A helical surface that mixes charged side chains with aromatic and aliphatic ones poses a double problem: a binder must cover the nonpolar groups without leaving buried polar groups unpaired. Here the surface belongs to an HTH CENPB-type domain-containing protein from Glomeromycetes, and the binder is an antibody Fv.

Target sequence, possibly a single domain: MSTNIISESKRIIPEIKTLLECMFHTGIANPRQKMSAQEMREELLLRESRGEINIDDIPKESTIANWITTFSRKWKQSMALRNIEEAEKE

Starting design: VH: QVQLVESGAEVKKPGSSVKVSCKASGGDFRIQSISWVRQAPGQGPEWMGGIFPFDGTAKYAPKFQGRVTITADDFAGTVYMELSSLRSEDTAMYYCAKLNPPKLYYYLDVWGKGTTVTVSS VL: QSVLTQPPSVSAAPGQKVTISCSGSSSKIRSYPISWYQQLPGTAPKLLIYDNNKRPSGIPDRFSGSKSGTSATLGITGLQTGDEADYYCGTAFFSGSLQLVFGGGTKLTVL

The two are predicted to dock like this:
Amino acid sequence: MSTNIISESKRIIPEIKTLLECMFHTGIANPRQKMSAQEMREELLLRESRGEINIDDIPKESTIANWITTFSRKWKQSMALRNIEEAEKE
Amino acid sequence: QVQLVESGAEVKKPGSSVKVSCKASGGDFRIQSISWVRQAPGQGPEWMGGIFPFDGTAKYAPKFQGRVTITADDFAGTVYMELSSLRSEDTAMYYCAKLNPPKLYYYLDVWGKGTTVTVSS
Amino acid sequence: QSVLTQPPSVSAAPGQKVTISCSGSSSKIRSYPISWYQQLPGTAPKLLIYDNNKRPSGIPDRFSGSKSGTSATLGITGLQTGDEADYYCGTAFFSGSLQLVFGGGTKLTVL
């Protein structure tokens, strides 16, 4: 579990966070089209090549992979809590 | 097979607000991204904004930023759009539509039948 | 904001072919896939083509799409009177945040 984190994790800027969440949504909506961290980074680089985002704002692949792991856990916890709350209200 | 049904038609005076609802059924509401699109008589559709599942925030077209608020009630399976400071130009058909997110290449694959908002003095 | 440009109207006889063009005024809009929507009189728009040239289930293959450079084209062959409708192209792009835009529409008349 615990990693040796000396400082706060580097903040992904809101525009990039939105793009990552949208790409994560692809895998939720279409599991066979789930995107890897590499695929997500390639999409961000494509947008950078079009001048839409700044290269300095694109996280490293390992940062995206960690983000996916954390976000997936939070999403699964959120869905599990909603299921429990629905059952208790019935 | 997601189905979308907007609330009933509204007649409003200039300067007031309108709040329209869109009930989604036939899928998992918690993972859906629902947009609002309006269409004035004789005009093309205009995307107003949409709600995204994960952080619960809406994204808005620049034209409507500051006048439109889009929210969701996960329990009710319902998305709301509130448009304030109404003007006669806001008279239009208002649609909710499901945004399909294959990667980042979006399109609107399911549309409600629409509901009319009429703004007149 | 830039809009996608479509001819206001096109017409052709039953059984013939028609094309409807859609061109972008911005290079960023041109970089994104085009979708097409059919709006029959008195109805909501319906998705006809996505990802430039793909048809949803239930859309017959006489509807086709293509994109070359800054221009996209909807093709309709074997025209039927039931094809009389408004046709809109659309795209989504990112400029600070997600934006969806539509063309002004093309009215198809089948004569």

All structures and effects come from computer predictions, compared between designs, and none is measured. The prefixes H: and L: mark the binder's heavy and light chains, and unprefixed residues belong to the target. Numbering is sequential along each chain, not by an antibody scheme.

The first variant, H:p.Gln32His, replaces a CDR-H1 residue with no stable target contact. It is predicted to be beneficial and becomes the current lead. The histidine only grazes His25 and Ala29, but H:Arg30 gains a salt bridge to Glu86, H:Phe54 reaches Ile28 and framework H:Phe75 meets Lys89. The benefit may therefore come from how the neighboring loops settle.

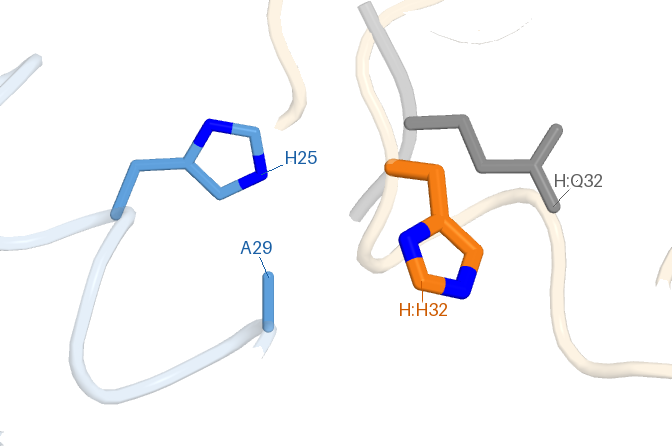
H:p.Gln32His near His25 and Ala29, with the old side chain gray, the new one orange and target residues blue. In every panel, a dashed line is a polar contact in that particular model; the text counts only contacts that most of the models share.

In L:p.Tyr32Val + L:p.Phe94Leu, the CDR-L1 tyrosine being replaced hydrogen-bonds to Arg47 and Glu52, and the CDR-L3 phenylalanine rests on Leu19 and Cys22. Predicted binding is weaker. Valine makes no lasting contact, and leucine keeps only Cys22. Lost hydrogen bonds and reduced nonpolar coverage could both contribute.

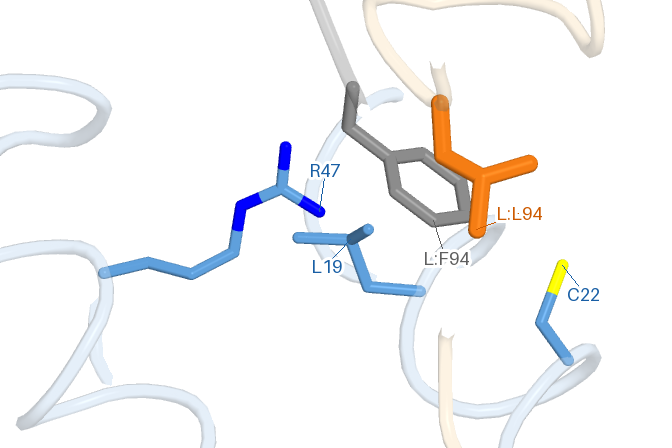
L:p.Phe94Leu with Leu19, Cys22 and Arg47.

H:p.Ser33Ala + H:p.Thr57Ser + H:p.Pro102Glu alters each heavy-chain CDR. H:Ser33 brushes His25, H:Thr57 has no steady partner, and H:Pro102 skims Thr26 and Gln33. The variant is predicted to bind more tightly and becomes the lead. The new residues are just as peripheral, but H:Lys103 gains a backbone-to-backbone hydrogen bond with Met23 and lies against Glu43, while a few other contacts lapse. Removing the proline may let CDR-H3 reseat, although no mutation can be credited alone.

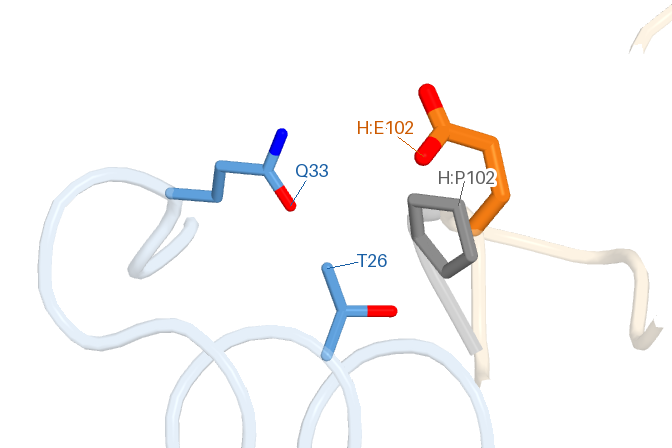
H:p.Pro102Glu beside Thr26 and Gln33.

H:p.Lys103Asn + L:p.Phe94Asn follows. The lysine bonds through its backbone to Met23 and Thr26, contacts Met35 and forms a salt bridge with Glu43; the phenylalanine now lies on Glu15 and Thr18. The pair is predicted to be deleterious. H:Asn103 holds none of these contacts, and L:Asn94 makes only a backbone hydrogen bond to Arg47. A short, neutral amide probably replaces neither the lysine's reach and charge nor the ring's surface.

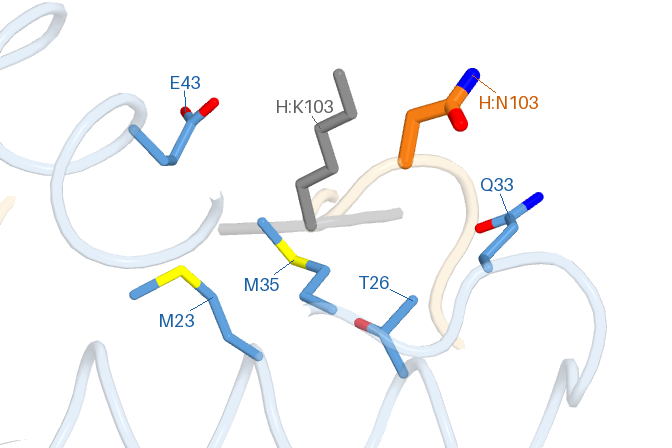
H:p.Lys103Asn among Met23, Thr26, Met35 and Glu43.

L:p.Phe94Lys changes only the ring that covers Glu15 and Thr18. It is predicted to be strongly harmful, and no reliable binding arrangement emerges. With no contacts to interpret, the cause is uncertain, but a positive charge near Glu15 appears to be no substitute for aromatic packing.

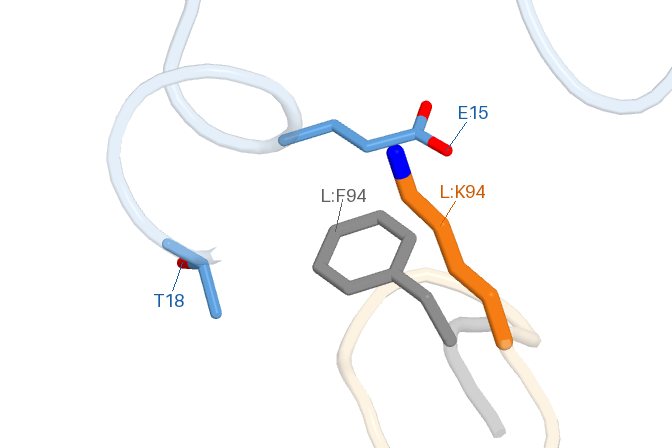
L:p.Phe94Lys near Glu15 and Thr18, with the variant superimposed on the lead's pose.

H:p.Tyr106Met exchanges a CDR-H3 tyrosine that sits against Cys22 and hydrogen-bonds to His25. Predicted binding is much weaker. Methionine retains Cys22 but loses the bond, and H:Lys103 loses its backbone link to Met23. The rigid, polar-tipped ring likely both engages His25 and steadies the loop.

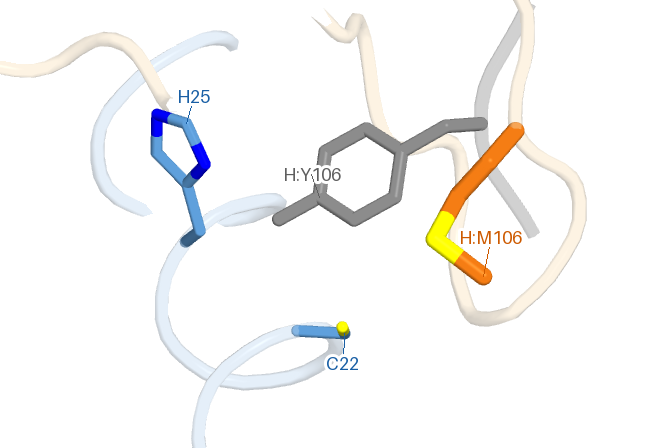
H:p.Tyr106Met with Cys22 and His25.

L:p.Ser31Gln lengthens a CDR-L1 residue that hydrogen-bonds to Glu52. The mutation is predicted to be neutral, so the lead stands. Glutamine gives up that bond and makes only glancing contact with Arg50, suggesting that the bond contributes little.

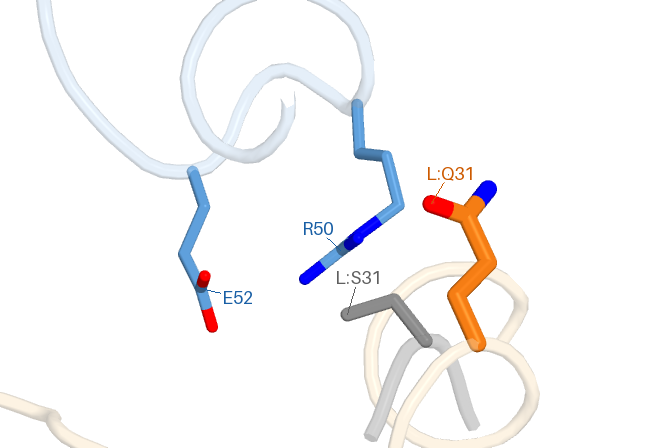
L:p.Ser31Gln near Arg50 and Glu52.

H:p.Phe54Asn + L:p.Ser31Glu changes the same serine together with a CDR-H2 ring nestled among Phe24, His25, Ile28, Phe71 and Trp75. This variant is predicted to bind more weakly. Asparagine reaches only Phe71, and the glutamate brings a like charge up to Glu52. Poor filling of the aromatic patch and repulsion are both plausible causes, despite a new salt bridge from H:Lys59 to Glu21.

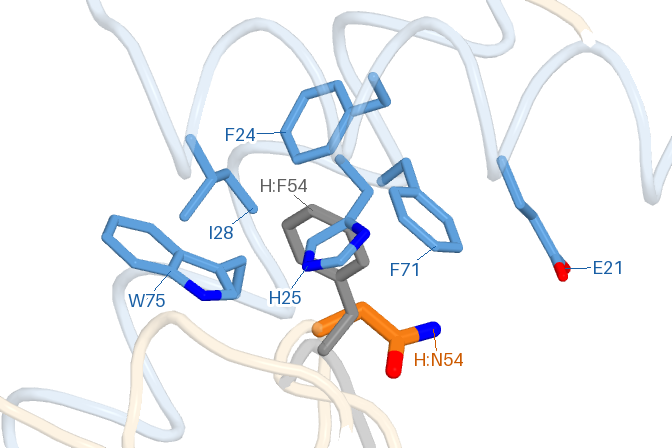
H:p.Phe54Asn amid Phe24, His25, Ile28, Phe71 and Trp75.

Next is H:p.Pro53Leu + H:p.Glu102Pro + H:p.Tyr105Phe. H:Pro53 contacts His25 and Trp75 and bonds through its backbone to Arg82, H:Glu102 skims Thr26 and Gln33, and H:Tyr105 hydrogen-bonds to Arg50. The combination is predicted to be severely deleterious, and the complex cannot be modelled with confidence. Moving prolines could reshape both loops, and phenylalanine lacks the bonding hydroxyl, but these effects cannot be separated.

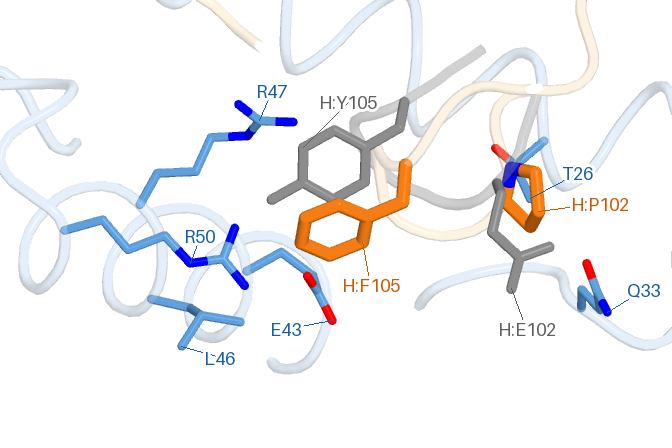
H:p.Tyr105Phe and H:p.Glu102Pro with Thr26, Gln33, Glu43, Arg47 and Arg50.

H:p.Asn100Trp enlarges a CDR-H3 residue that lightly brushes Asn30. It is predicted to be helpful and joins the lead. Tryptophan has no persistent target contact, so direct packing does not explain the gain. It may act indirectly, since H:Tyr106 now packs against His25, H:Tyr105 bonds to Glu52 and L:Lys28 pairs with Glu15.

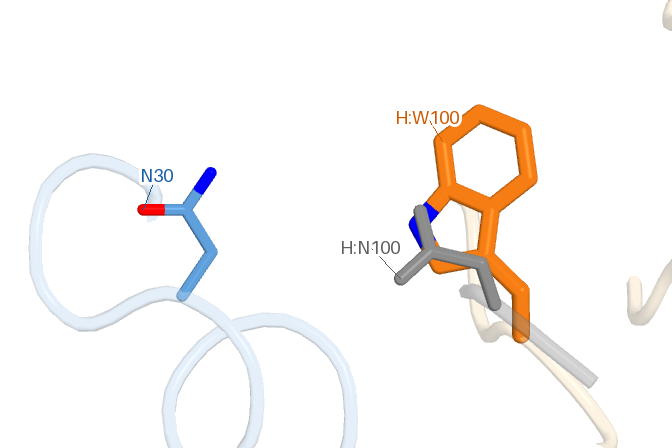
H:p.Asn100Trp near Asn30.

H:p.Phe54Trp + H:p.Tyr106His + L:p.Ser31Asn revisits familiar positions. H:Phe54 contacts Phe24, His25, Phe71 and Trp75; H:Tyr106 covers Cys22 and His25, hydrogen-bonding to the latter; L:Ser31 lies against Glu52. The result is weaker predicted binding. Tryptophan trades Phe24 for Glu21, histidine keeps the hydrogen bond but no longer packs against His25, and asparagine stays on Glu52. The L:Lys28 salt bridge also disappears. Ring size may matter at either heavy-chain position.

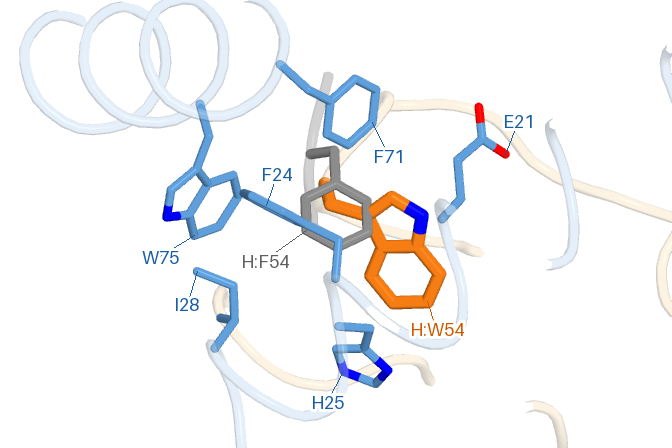
H:p.Phe54Trp with Glu21, Phe24, His25, Phe71 and Trp75.

H:p.Phe54Tyr + L:p.Leu98Phe alters that phenylalanine again, along with a CDR-L3 leucine that just reaches Thr18. Predicted binding is stronger, and both mutations enter the lead. Tyrosine keeps His25, Phe71 and Trp75, gives up Phe24 and hydrogen-bonds to Glu21, while L:Phe98 settles onto Thr18. A hydroxyl seems suited to the acidic rim of the aromatic patch, though either mutation could supply the gain.

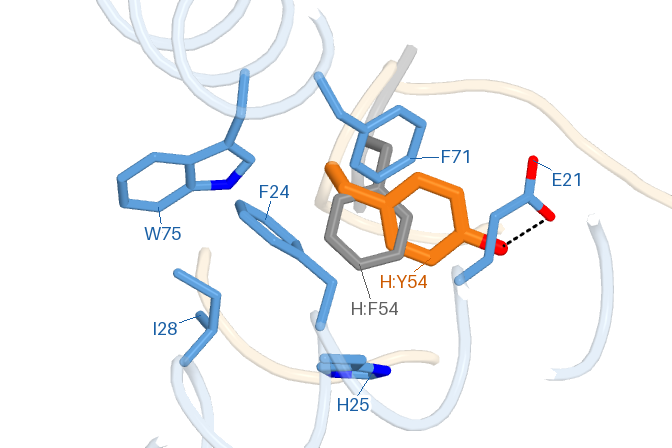
H:p.Phe54Tyr with Glu21, Phe24, His25, Phe71 and Trp75.

In H:p.Asp55Tyr + H:p.Tyr105Phe, the CDR-H2 aspartate has no regular partner, and the tyrosine currently hydrogen-bonds to Arg47. The variant is predicted to bind far more weakly. H:Tyr55 meets Phe71 and Lys74, but H:Tyr54 loses Trp75, and H:Phe105 only grazes Cys22 and Arg47. Crowding in CDR-H2 and the missing hydroxyl are both likely costs.

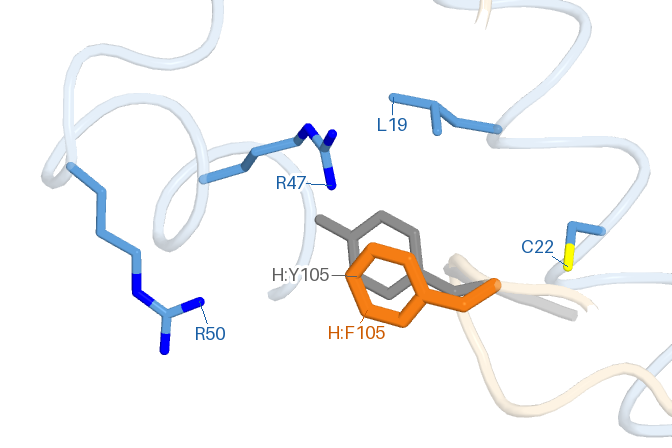
H:p.Tyr105Phe with Leu19, Cys22, Arg47 and Arg50.

H:p.Ile31Leu + H:p.Ala33Asn + H:p.Glu102Arg replaces an isoleucine that contacts Ile28 and Trp75 and bonds through its backbone to His25. The alanine lightly touches His25, and the glutamate Cys22 and Thr26. Together the mutations are predicted to be very harmful. Leucine keeps the packing but not the bond, asparagine has no stable contact, and arginine remains peripheral. The binder shifts, detaching H:Tyr106 from His25 and H:Lys103 from Met23, which probably accounts for the loss.

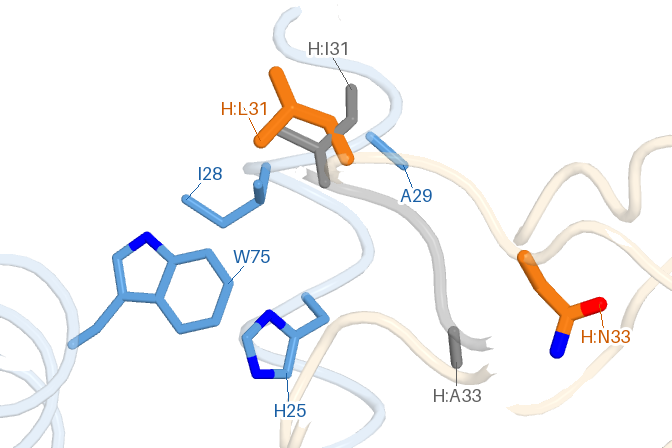
H:p.Ile31Leu and H:p.Ala33Asn with His25, Ile28, Ala29 and Trp75.

H:p.His32Asn + H:p.Ala33Leu + L:p.Phe94Ser changes two residues that skim His25 and a ring now resting on Pro14 and Glu15. The predicted effect is deleterious. Leucine still skims His25, asparagine and serine make no lasting contact, and H:Tyr54 no longer packs against Glu21. Loss of the ring fits the other results at L:94, although the heavy-chain mutations may contribute.

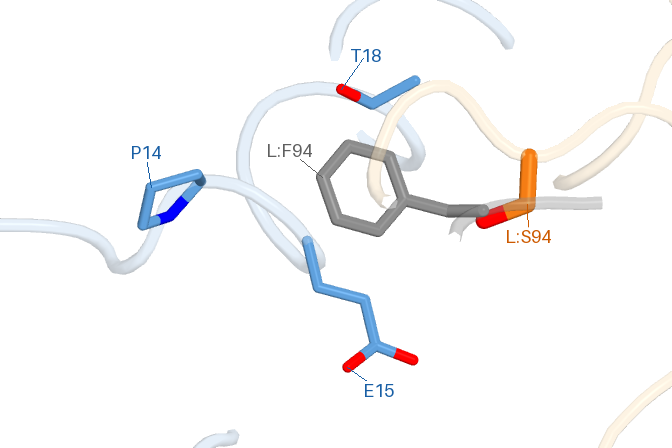
L:p.Phe94Ser near Pro14, Glu15 and Thr18.

The best design overall carries H:p.Gln32His + H:p.Ser33Ala + H:p.Phe54Tyr + H:p.Thr57Ser + H:p.Asn100Trp + H:p.Pro102Glu + L:p.Leu98Phe. It is predicted to bind much more tightly than the starting design, with a confidently modelled interface.

Final design: VH: QVQLVESGAEVKKPGSSVKVSCKASGGDFRIHAISWVRQAPGQGPEWMGGIFPYDGSAKYAPKFQGRVTITADDFAGTVYMELSSLRSEDTAMYYCAKLWPEKLYYYLDVWGKGTTVTVSS VL: QSVLTQPPSVSAAPGQKVTISCSGSSSKIRSYPISWYQQLPGTAPKLLIYDNNKRPSGIPDRFSGSKSGTSATLGITGLQTGDEADYYCGTAFFSGSFQLVFGGGTKLTVL

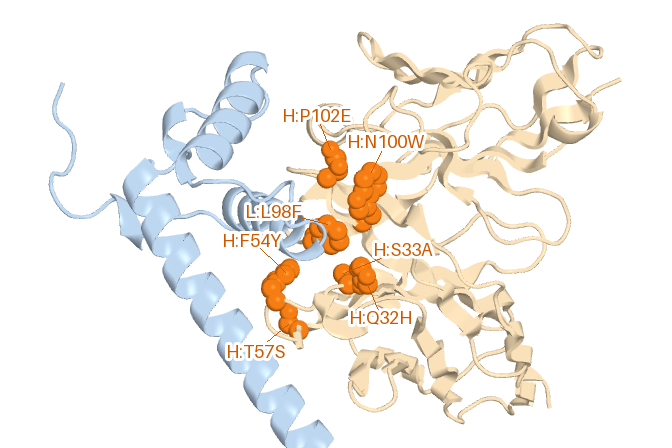
The final complex, with the target pale blue, the binder pale orange and side chains that differ from the start as orange spheres.

The predictions favor aromatic coverage of this target's helices, with hydroxyls where polar partners lie close. The clearest cases are tyrosine at H:106, against Cys22 and His25, and phenylalanine at L:94, against Pro14 and Glu15. Combined mutations also support tyrosine at H:54, between Glu21 and the Phe71/Trp75 patch; lysine at H:103, paired with Glu43; phenylalanine at L:98, over Thr18; and tyrosines at H:105 and L:32, near Arg47. H:Ile31 and H:Leu104 supply aliphatic packing, while H:Arg30 and H:Asp74 form polar links to Asn83 and Arg82.

Histidine at H:32 and tryptophan at H:100 are favored despite little direct contact, and L:31 tolerates glutamine. The predictions argue against trading interface rings for smaller or flexible side chains. More tentatively, because these changes came only in combination, they disfavor removing the H:105 hydroxyl, enlarging H:33 or H:55, replacing H:Pro53 or H:Glu102, and placing an acid beside Glu52.